Interviewer: The target is a lectin from Pseudomonadota, possibly a single domain of it: MTNTLTPGQSLSKTQSIRSNNNGYELVLQEDGNLVLYRTIDMKALWASGTNGKAASRVIMQGDGNLVLYGYENHCSNPLWSSNTADHPSSYLILQDDGNLVIYYPKDPTWSSNTAS

The starting binder is a nanobody, numbered sequentially along its chain: QVQLQESGGGLVQAGGSLRLSCAASERLSSNYVMGWFRQGPGKEREFAAAINWGGYRAYYADSVKGRFTISRDNDKNTVYLQMNSLKPDDTAVYYCAAMRLKVGYSATDENNYKYWGQGTQVTVSS

Structure prediction before any mutation:
């Protein structure tokens, strides 16, 4: 059990990520809903609202978009997204404070200054 | 309007087992949570177990964990509570309840449950 999805990682139905303190869980449910729970009392804190849809997986894409895909007619189709494309190498983290955040790592800390 | 009907209660010796059933009057949508609550003599009603109709795992009160198992049968619109290793302290009226999964709602809070059965008596003798 991990607390992140890095680029290219996904959750299939019944799979989840959990905060490091185990206080929160993001699960892709069998019914197709992506739900963030507080684990002590099963309080739903956030949901994608995709229950009843033919969800396949949610993927943290390399373009920075977190996308929940369904599968119909031999094709993947988006059911929900964070709408955060154009942010390459972003990652999703479920924090110990219960916040679900996509971070974009764009601030350089050093450069050779060799760009032409 | 959802109607819930419990069955399977009765008298059982300590250490025995019972299986409660809760039939819903219609197919529930995937966004419902089904719960069992119980009220012992002279006590407040308390949470026992819940299962998300949409396929999230079951959750149990500490007092019943390891002894009770909640399950569902979507084809029959029915939730079950398998109660093993029963103790006299498990004597209670057991209520089946349903709530809609909503942001901000805890599955252990009885005030979040809109639909309630009439209850079935379980009596565990020593």
């Amino acid at each position: 059990m991990t607390n992140t999805l890095t680029p290219g990682q996904s959750l299939s139905k019944t799979q989840s990520i959990r905060s490091n303190n185990n206080g929160y869980e993001l699960v892709l449910q069998e019914d197709g809903n992506l739900v963030l729970y507080r684990t002590i009392d099963m309080k739903a804190l956030w949901a994608s609202g995709t229950n009843g849809k033919a969800a396949s997986r949610v993927i943290m894409q390399g373009d920075g978009n977190l996308v929940l895909y369904g599968y119909e007619n031999h094709c993947s189709n988006p059911l929900w997204s964070s709408n955060t494309a154009d942010h390459p190498s972003s990652y999703l983290i479920l924090q110990d404070d219960g916040n679900l955040v996509i971070y974009y790592p764009k601030d350089p800390t050093w450069s050779s200054n060799t760009a032409s | 309007q959802v109607q819930l009907q419990e069955s399977g209660g009765g008298l059982v010796q300590a250490g025995g087992s019972l299986r409660l059933s809760c039939a819903a009057s219609e197919r529930l949508s995937s966004n419902y949570v089904m719960g069992w609550f119980r009220q012992g003599p002279g006590k407040e009603r308390e949470f026992a177990a819940a299962i998300n109709w949409g396929g999230y795992r079951a959750y149990y009160a500490d007092s019943v964990k390891g002894r009770f198992t909640i399950s569902r049968d979507n084809d029959k619109n029915t939730v079950y509570l398998q109660m093993n290793s029963l103790k006299p302290d498990d004597t209670a009226v057991y209520y089946c309840a349903a709530m809609r999964l909503k942001v901000g709602y805890s599955a252990t809070d009885e005030n979040n449950y809109k639909y309630w059965g009439q209850g079935t008596q379980v009596t565990v003798s020593s």

Designer: Every structure and outcome here comes from computation, with no measured affinity behind it.

Interviewer: The binder's R57, in CDR2, forms a salt bridge with the target's E25 but lies near the target's like-charged R18. Does R to Q at position 57 bring stronger predicted binding than the starting design, our reference?

Designer: No, predicted binding weakens. Glutamine only grazes the target's E25, V27, Y37 and M42. The salt bridge is probably worth more than relief from the repulsion.

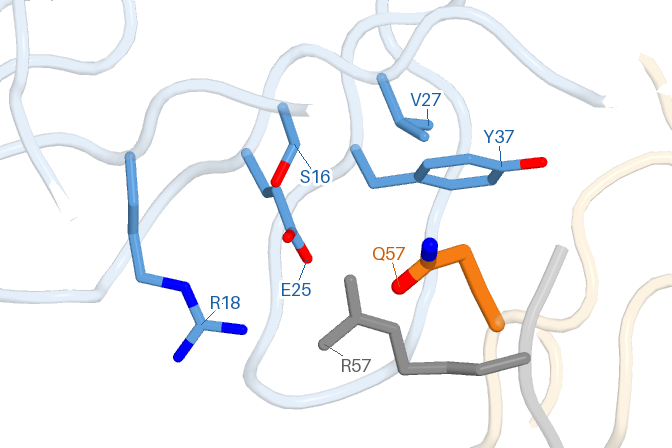
R to Q at position 57 near the target's R18 and E25, with the old side chain gray, the new one orange and target residues blue. Dashes in these pictures mark polar contacts in a single prediction; the text counts only contacts that most of the models share.

Interviewer: In CDR3, S106 hydrogen-bonds to the target's D41 and rests against D41 and K43. Suppose we introduce S to T at position 106. What happens?

Designer: Binding would probably weaken. Threonine keeps the packing but loses the hydrogen bond. Its extra methyl group may stop the hydroxyl from lining up with D41.

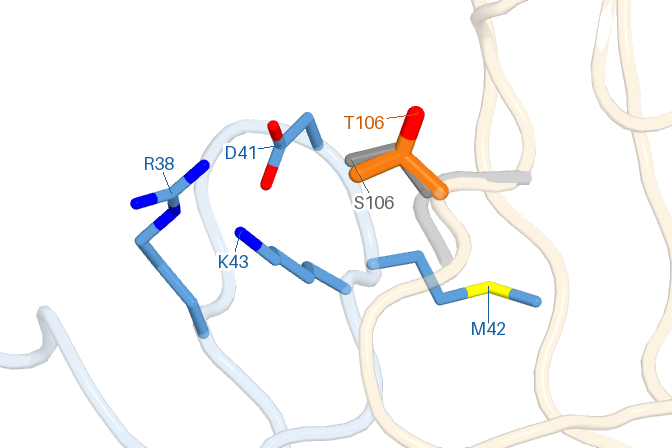
S to T at position 106, with the target's D41 and K43.

Interviewer: Y59 in CDR2 hydrogen-bonds to the backbone of the target's I40 and leans on M42. How would you categorise Y to H at position 59: affinity-enhancing, reducing or neutral?

Designer: Affinity-enhancing, by prediction, so this mutant becomes the reference. Histidine keeps the backbone bond and touches I40 and D41 as well as M42. The smaller ring seems to nestle better against this target loop.

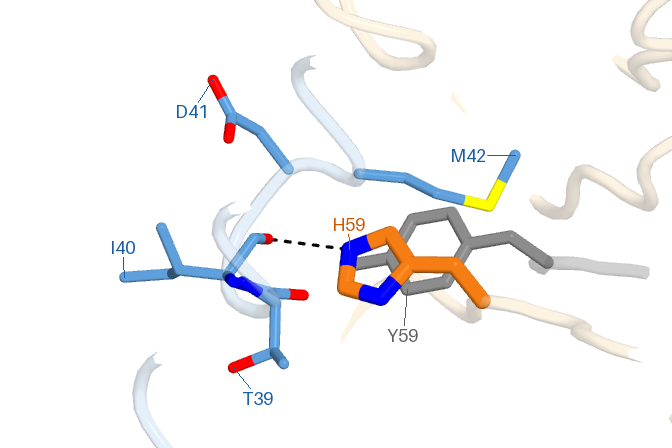
Y to H at position 59, with the target's I40, D41 and M42.

Interviewer: A107 in CDR3 shares a backbone hydrogen bond with the target's D41 and contacts M42. Rank A to S at position 107 against the reference.

Designer: They look equivalent in predicted binding, so alanine stays. The M42 contact goes, but the backbone bond survives, and the binder's Y105 gains one to the target's A44. Either small side chain appears compatible with this main-chain pairing.

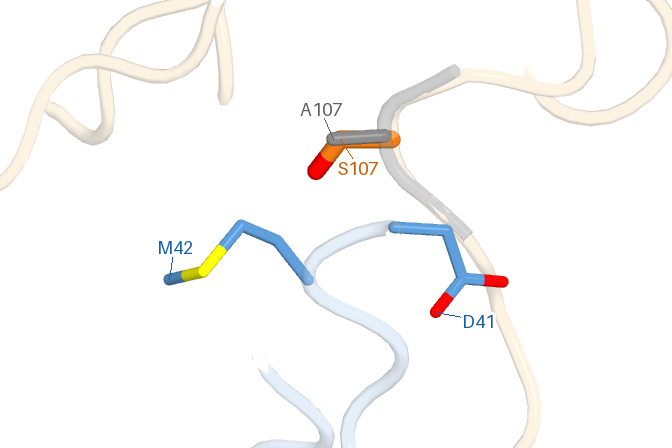
A to S at position 107, with the target's D41 and M42.

Interviewer: Back to S106 and its hydrogen bond to the target's D41. Does S to I at position 106 strengthen binding?

Designer: No, predicted binding is far weaker, and no reliable bound arrangement emerges. That leaves no contacts to interpret, but a bulky, branched hydrocarbon cannot replace serine's hydrogen bond and plausibly fits badly beside an aspartate.

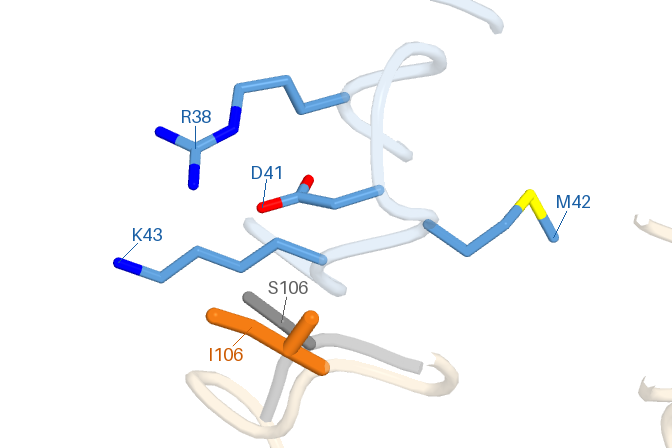
S to I at position 106, with the target's R38, D41 and K43.

Interviewer: L101 in CDR3 lies against the target's Y37 and A44. What if we make L to I at position 101?

Designer: Probably little change in binding, and leucine is retained. Isoleucine loses A44 but still meets Y37, suggesting that either hydrophobic shape can cover that aromatic ring.

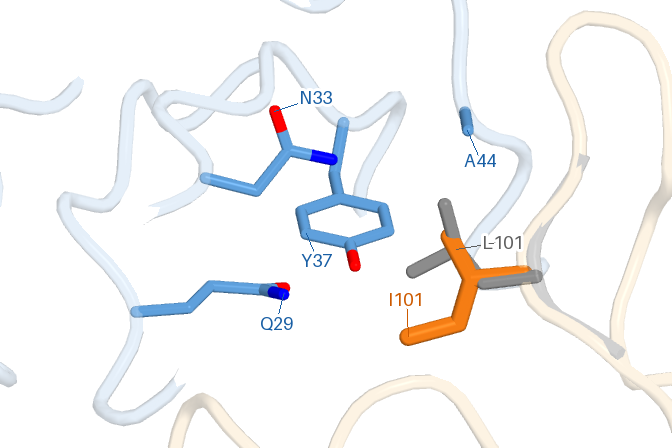
L to I at position 101, with the target's Y37 and A44.

Interviewer: G104 in CDR3 makes a backbone hydrogen bond with A44, on a target strand. Which category fits G to V at position 104?

Designer: Strongly affinity-reducing in the prediction, with no trustworthy placement of the binder. Glycine may be what lets the two backbones approach so closely, or it may allow a bend that valine resists.

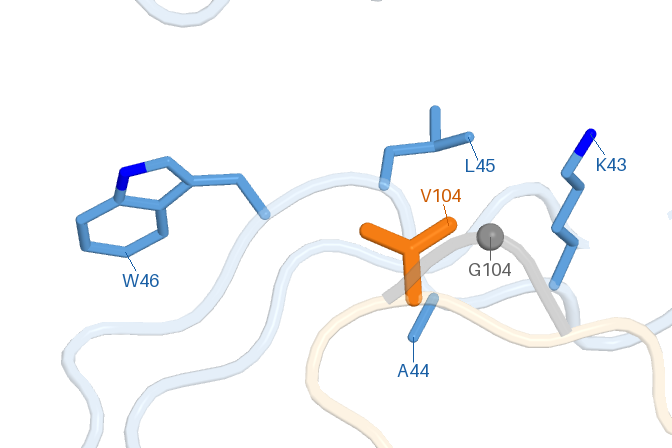
G to V at position 104, laid onto the earlier design's pose beside the target's K43, A44, L45 and W46.

Interviewer: The reference still has S106 bonded to the target's D41. Which binds more strongly, that or a mutant with S to E at position 106?

Designer: The reference, as modelled. Glutamate forms salt bridges with the target's R38 and K43, but loses the hydrogen bond and brings negative charge next to D41. Threonine, isoleucine and glutamate all fare worse than serine, which suggests this spot needs a small donor for D41.

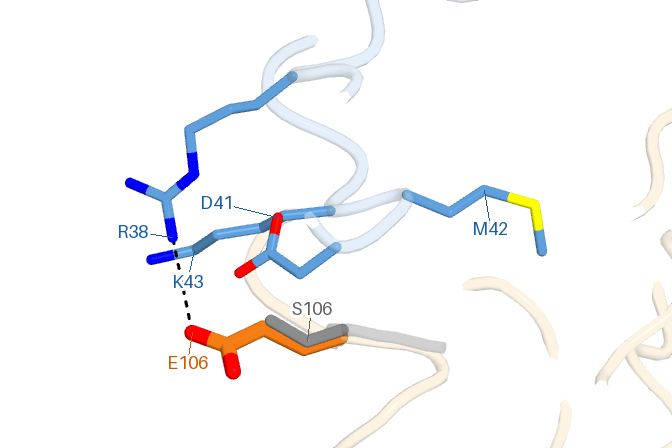
S to E at position 106, with the target's R38, D41 and K43.

Interviewer: Returning to G104, paired with the backbone of the target's A44, does G to L at position 104 improve binding?

Designer: No, it is predicted to weaken greatly, again without a dependable pose. Leucine lacks valine's branch next to the backbone, so the likelier shared problem is added bulk or the loss of glycine's flexibility.

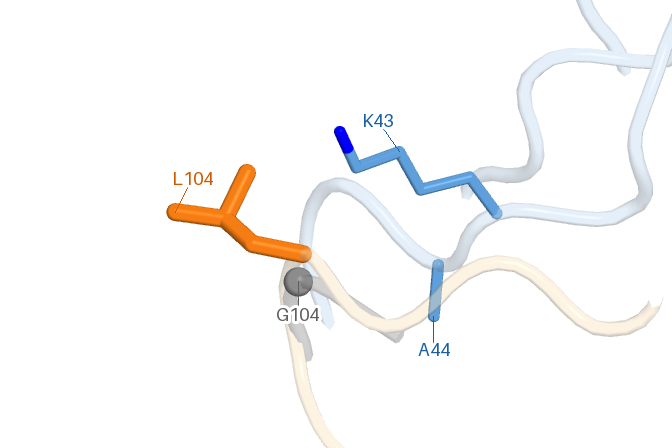
G to L at position 104, with the target's K43 and A44.

Interviewer: In the current reference, N52 in CDR2 hydrogen-bonds to the target's Q29. Suppose we introduce N to I at position 52?

Designer: Binding would likely improve, and this becomes the reference. Isoleucine gives up the hydrogen bond and settles against the target's Y37. Nearby, the binder's Y105 gains a backbone bond to A44, while some packing on M42 and A44 disappears. I infer that covering the tyrosine ring is more useful than a polar contact that water could also supply.

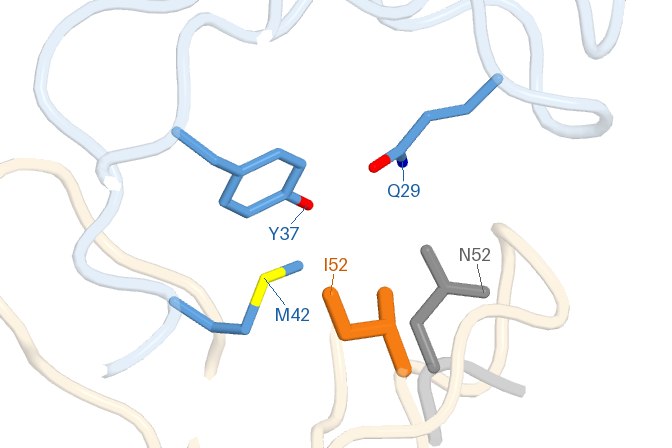
N to I at position 52, with the target's Q29, Y37 and M42.

Interviewer: Y56 in CDR2 now rests on the target's E30. How do you classify Y to P at position 56?

Designer: As affinity-enhancing in the model, and it is carried forward. Proline still touches E30, and the neighbouring binder residue G55 gains a backbone hydrogen bond with E30. Proline's restricted backbone may hold the turn in a shape that suits this target loop.

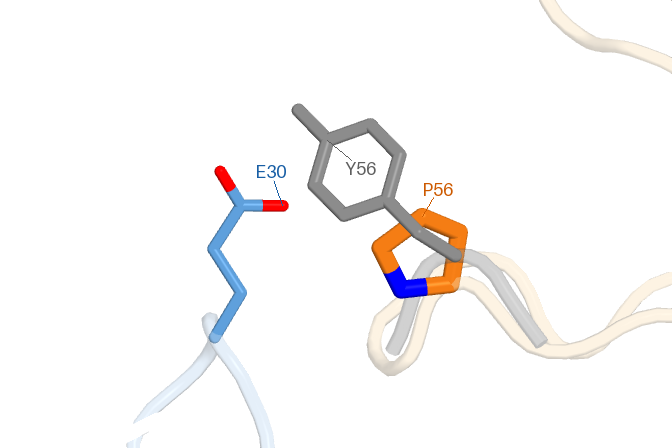
Y to P at position 56, with the target's E30.

Interviewer: V103 in CDR3 sits against the target's L45 and W46. How does V to I at position 103 rank against the reference?

Designer: Neither leads in predicted binding, so valine remains. Isoleucine also reaches A44, but the binder's Y105 loses its backbone bond there and S106 loses touch with K43. These changes may cancel.

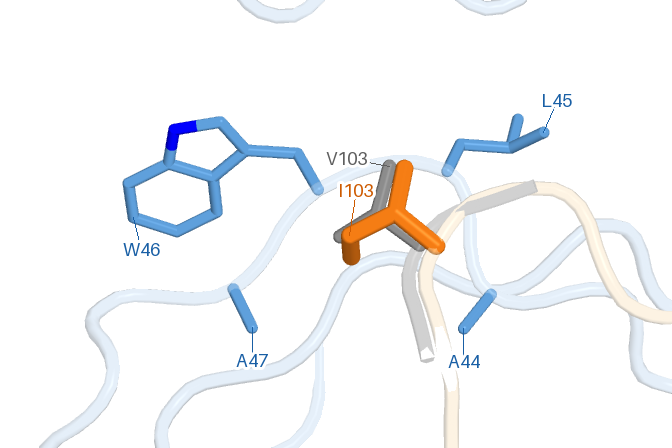
V to I at position 103, with the target's A44, L45 and W46.

Interviewer: K102 in CDR3 only brushes the target's A44. Does K to E at position 102 give stronger binding?

Designer: No, predicted binding matches the reference, which keeps lysine. Glutamate is just as detached from the target, probably explaining why reversing the charge matters so little.

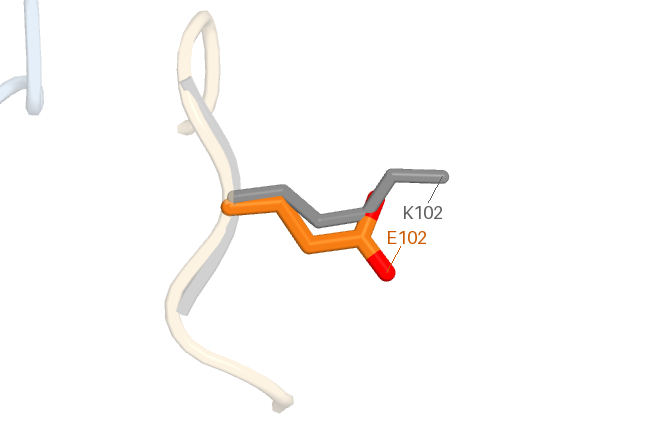
K to E at position 102, with no target residue close enough to be drawn.

Interviewer: G54 in CDR2 has a backbone hydrogen bond with the target's D31. What would G to K at position 54 do?

Designer: Binding would probably weaken sharply. The backbone bond switches to E30, and lysine forms no salt bridge with either acid. The binder's S30 loses its bond to D31, while G55 and P56 lose their hold on E30. P56 and R57 pick up contacts with the target's T14 and S16, suggesting that the turn shifts out of position without glycine.

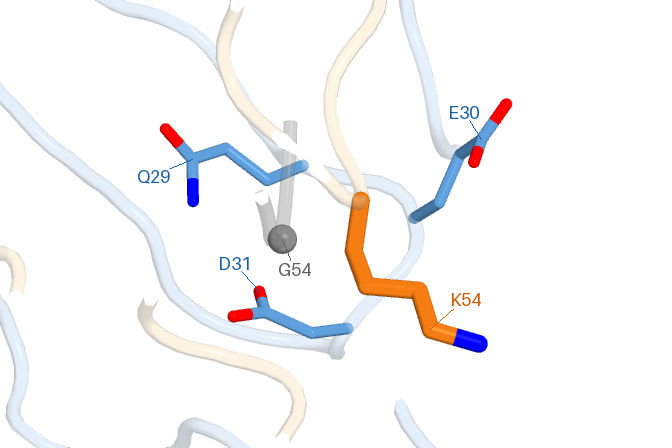
G to K at position 54, with the target's Q29, E30 and D31.

Interviewer: T108 in CDR3 contacts the target's D41. Is T to Y at position 108 enhancing, reducing or neutral?

Designer: It is predicted to reduce affinity greatly. Tyrosine touches both D41 and M42, but elsewhere the binder's S30, G54 and G55 all lose their hydrogen bonds to the target's E30 and D31. The large ring may tilt the binder, gaining local contact at the expense of the other side of the interface.

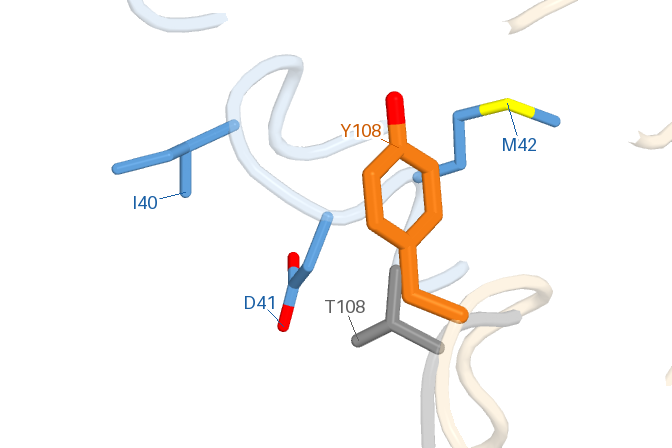
T to Y at position 108, with the target's I40, D41 and M42.

Interviewer: P56 rests against the target's E30. Which ranks higher, the reference or P to R at position 56?

Designer: The reference is expected to bind more strongly. Arginine makes a salt bridge with E30, but the backbone bond from the binder's G55 vanishes. That bond is also absent with tyrosine here, supporting the idea that proline helps by shaping the turn.

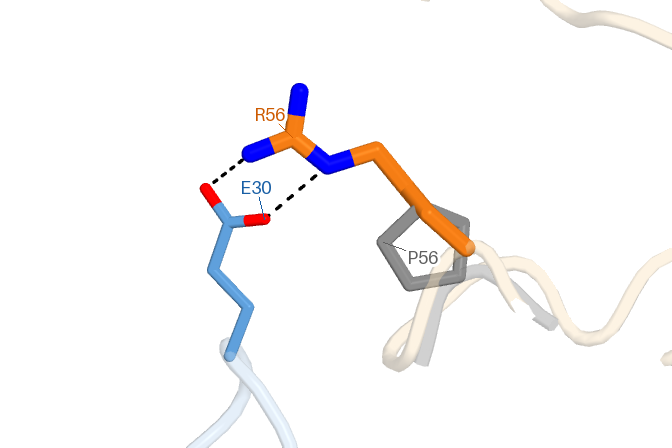
P to R at position 56, with the target's E30.

Interviewer: The binder's S30, in CDR1, touches and hydrogen-bonds to the target's D31. Does S to T at position 30 strengthen binding?

Designer: No, computed binding is about the same, and serine stays. Threonine preserves both interactions, so there appears to be room for a methyl group here.

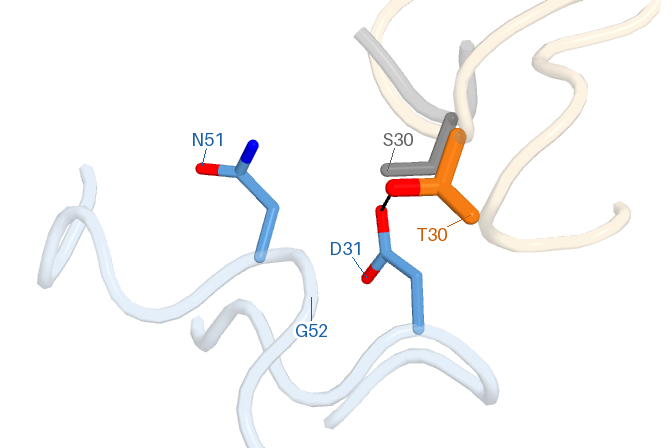
S to T at position 30, with the target's D31, N51 and G52.

Interviewer: Which design is best overall?

Designer: The one carrying Y to H at position 59, N to I at position 52 and Y to P at position 56, all in CDR2. Its modelled interface is confident, and it is predicted to bind far better than the start: QVQLQESGGGLVQAGGSLRLSCAASERLSSNYVMGWFRQGPGKEREFAAAIIWGGPRAHYADSVKGRFTISRDNDKNTVYLQMNSLKPDDTAVYYCAAMRLKVGYSATDENNYKYWGQGTQVTVSS

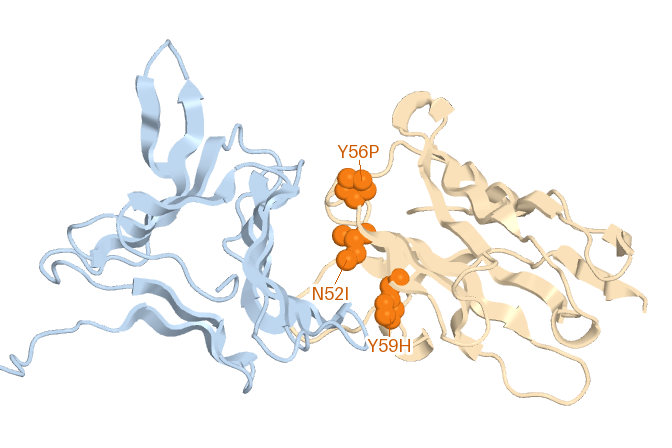
The final complex, with the target pale blue, the binder pale orange and the side chains that differ from the start as orange spheres.

Interviewer: What does this target want from a binder?

Designer: The predictions favor close backbone pairing in two places. The binder's G104, Y105 and A107 follow the target's D41 to A44 stretch, while G54 and G55 meet its E30 and D31. Keep glycine at 54 and 104, and proline at 56.

Around these, they favor hydrophobic side chains at binder positions 52 and 101 against the target's Y37, and at 103 against L45 and W46. The preferred polar contacts are serine at 106 for D41, serine or threonine at 30 for D31, histidine at 59 for the I40 backbone, and arginine at 57 for E25. The binder's framework R72 also pairs with E30, though no mutant tests it.

Binder position 102 appears tolerant of either charge, and conservative swaps at 101, 103 and 107 change little. The predictions argue against bulk at 54, 104, 106 and 108, and against buying a new salt bridge at the cost of a well-placed hydrogen bond.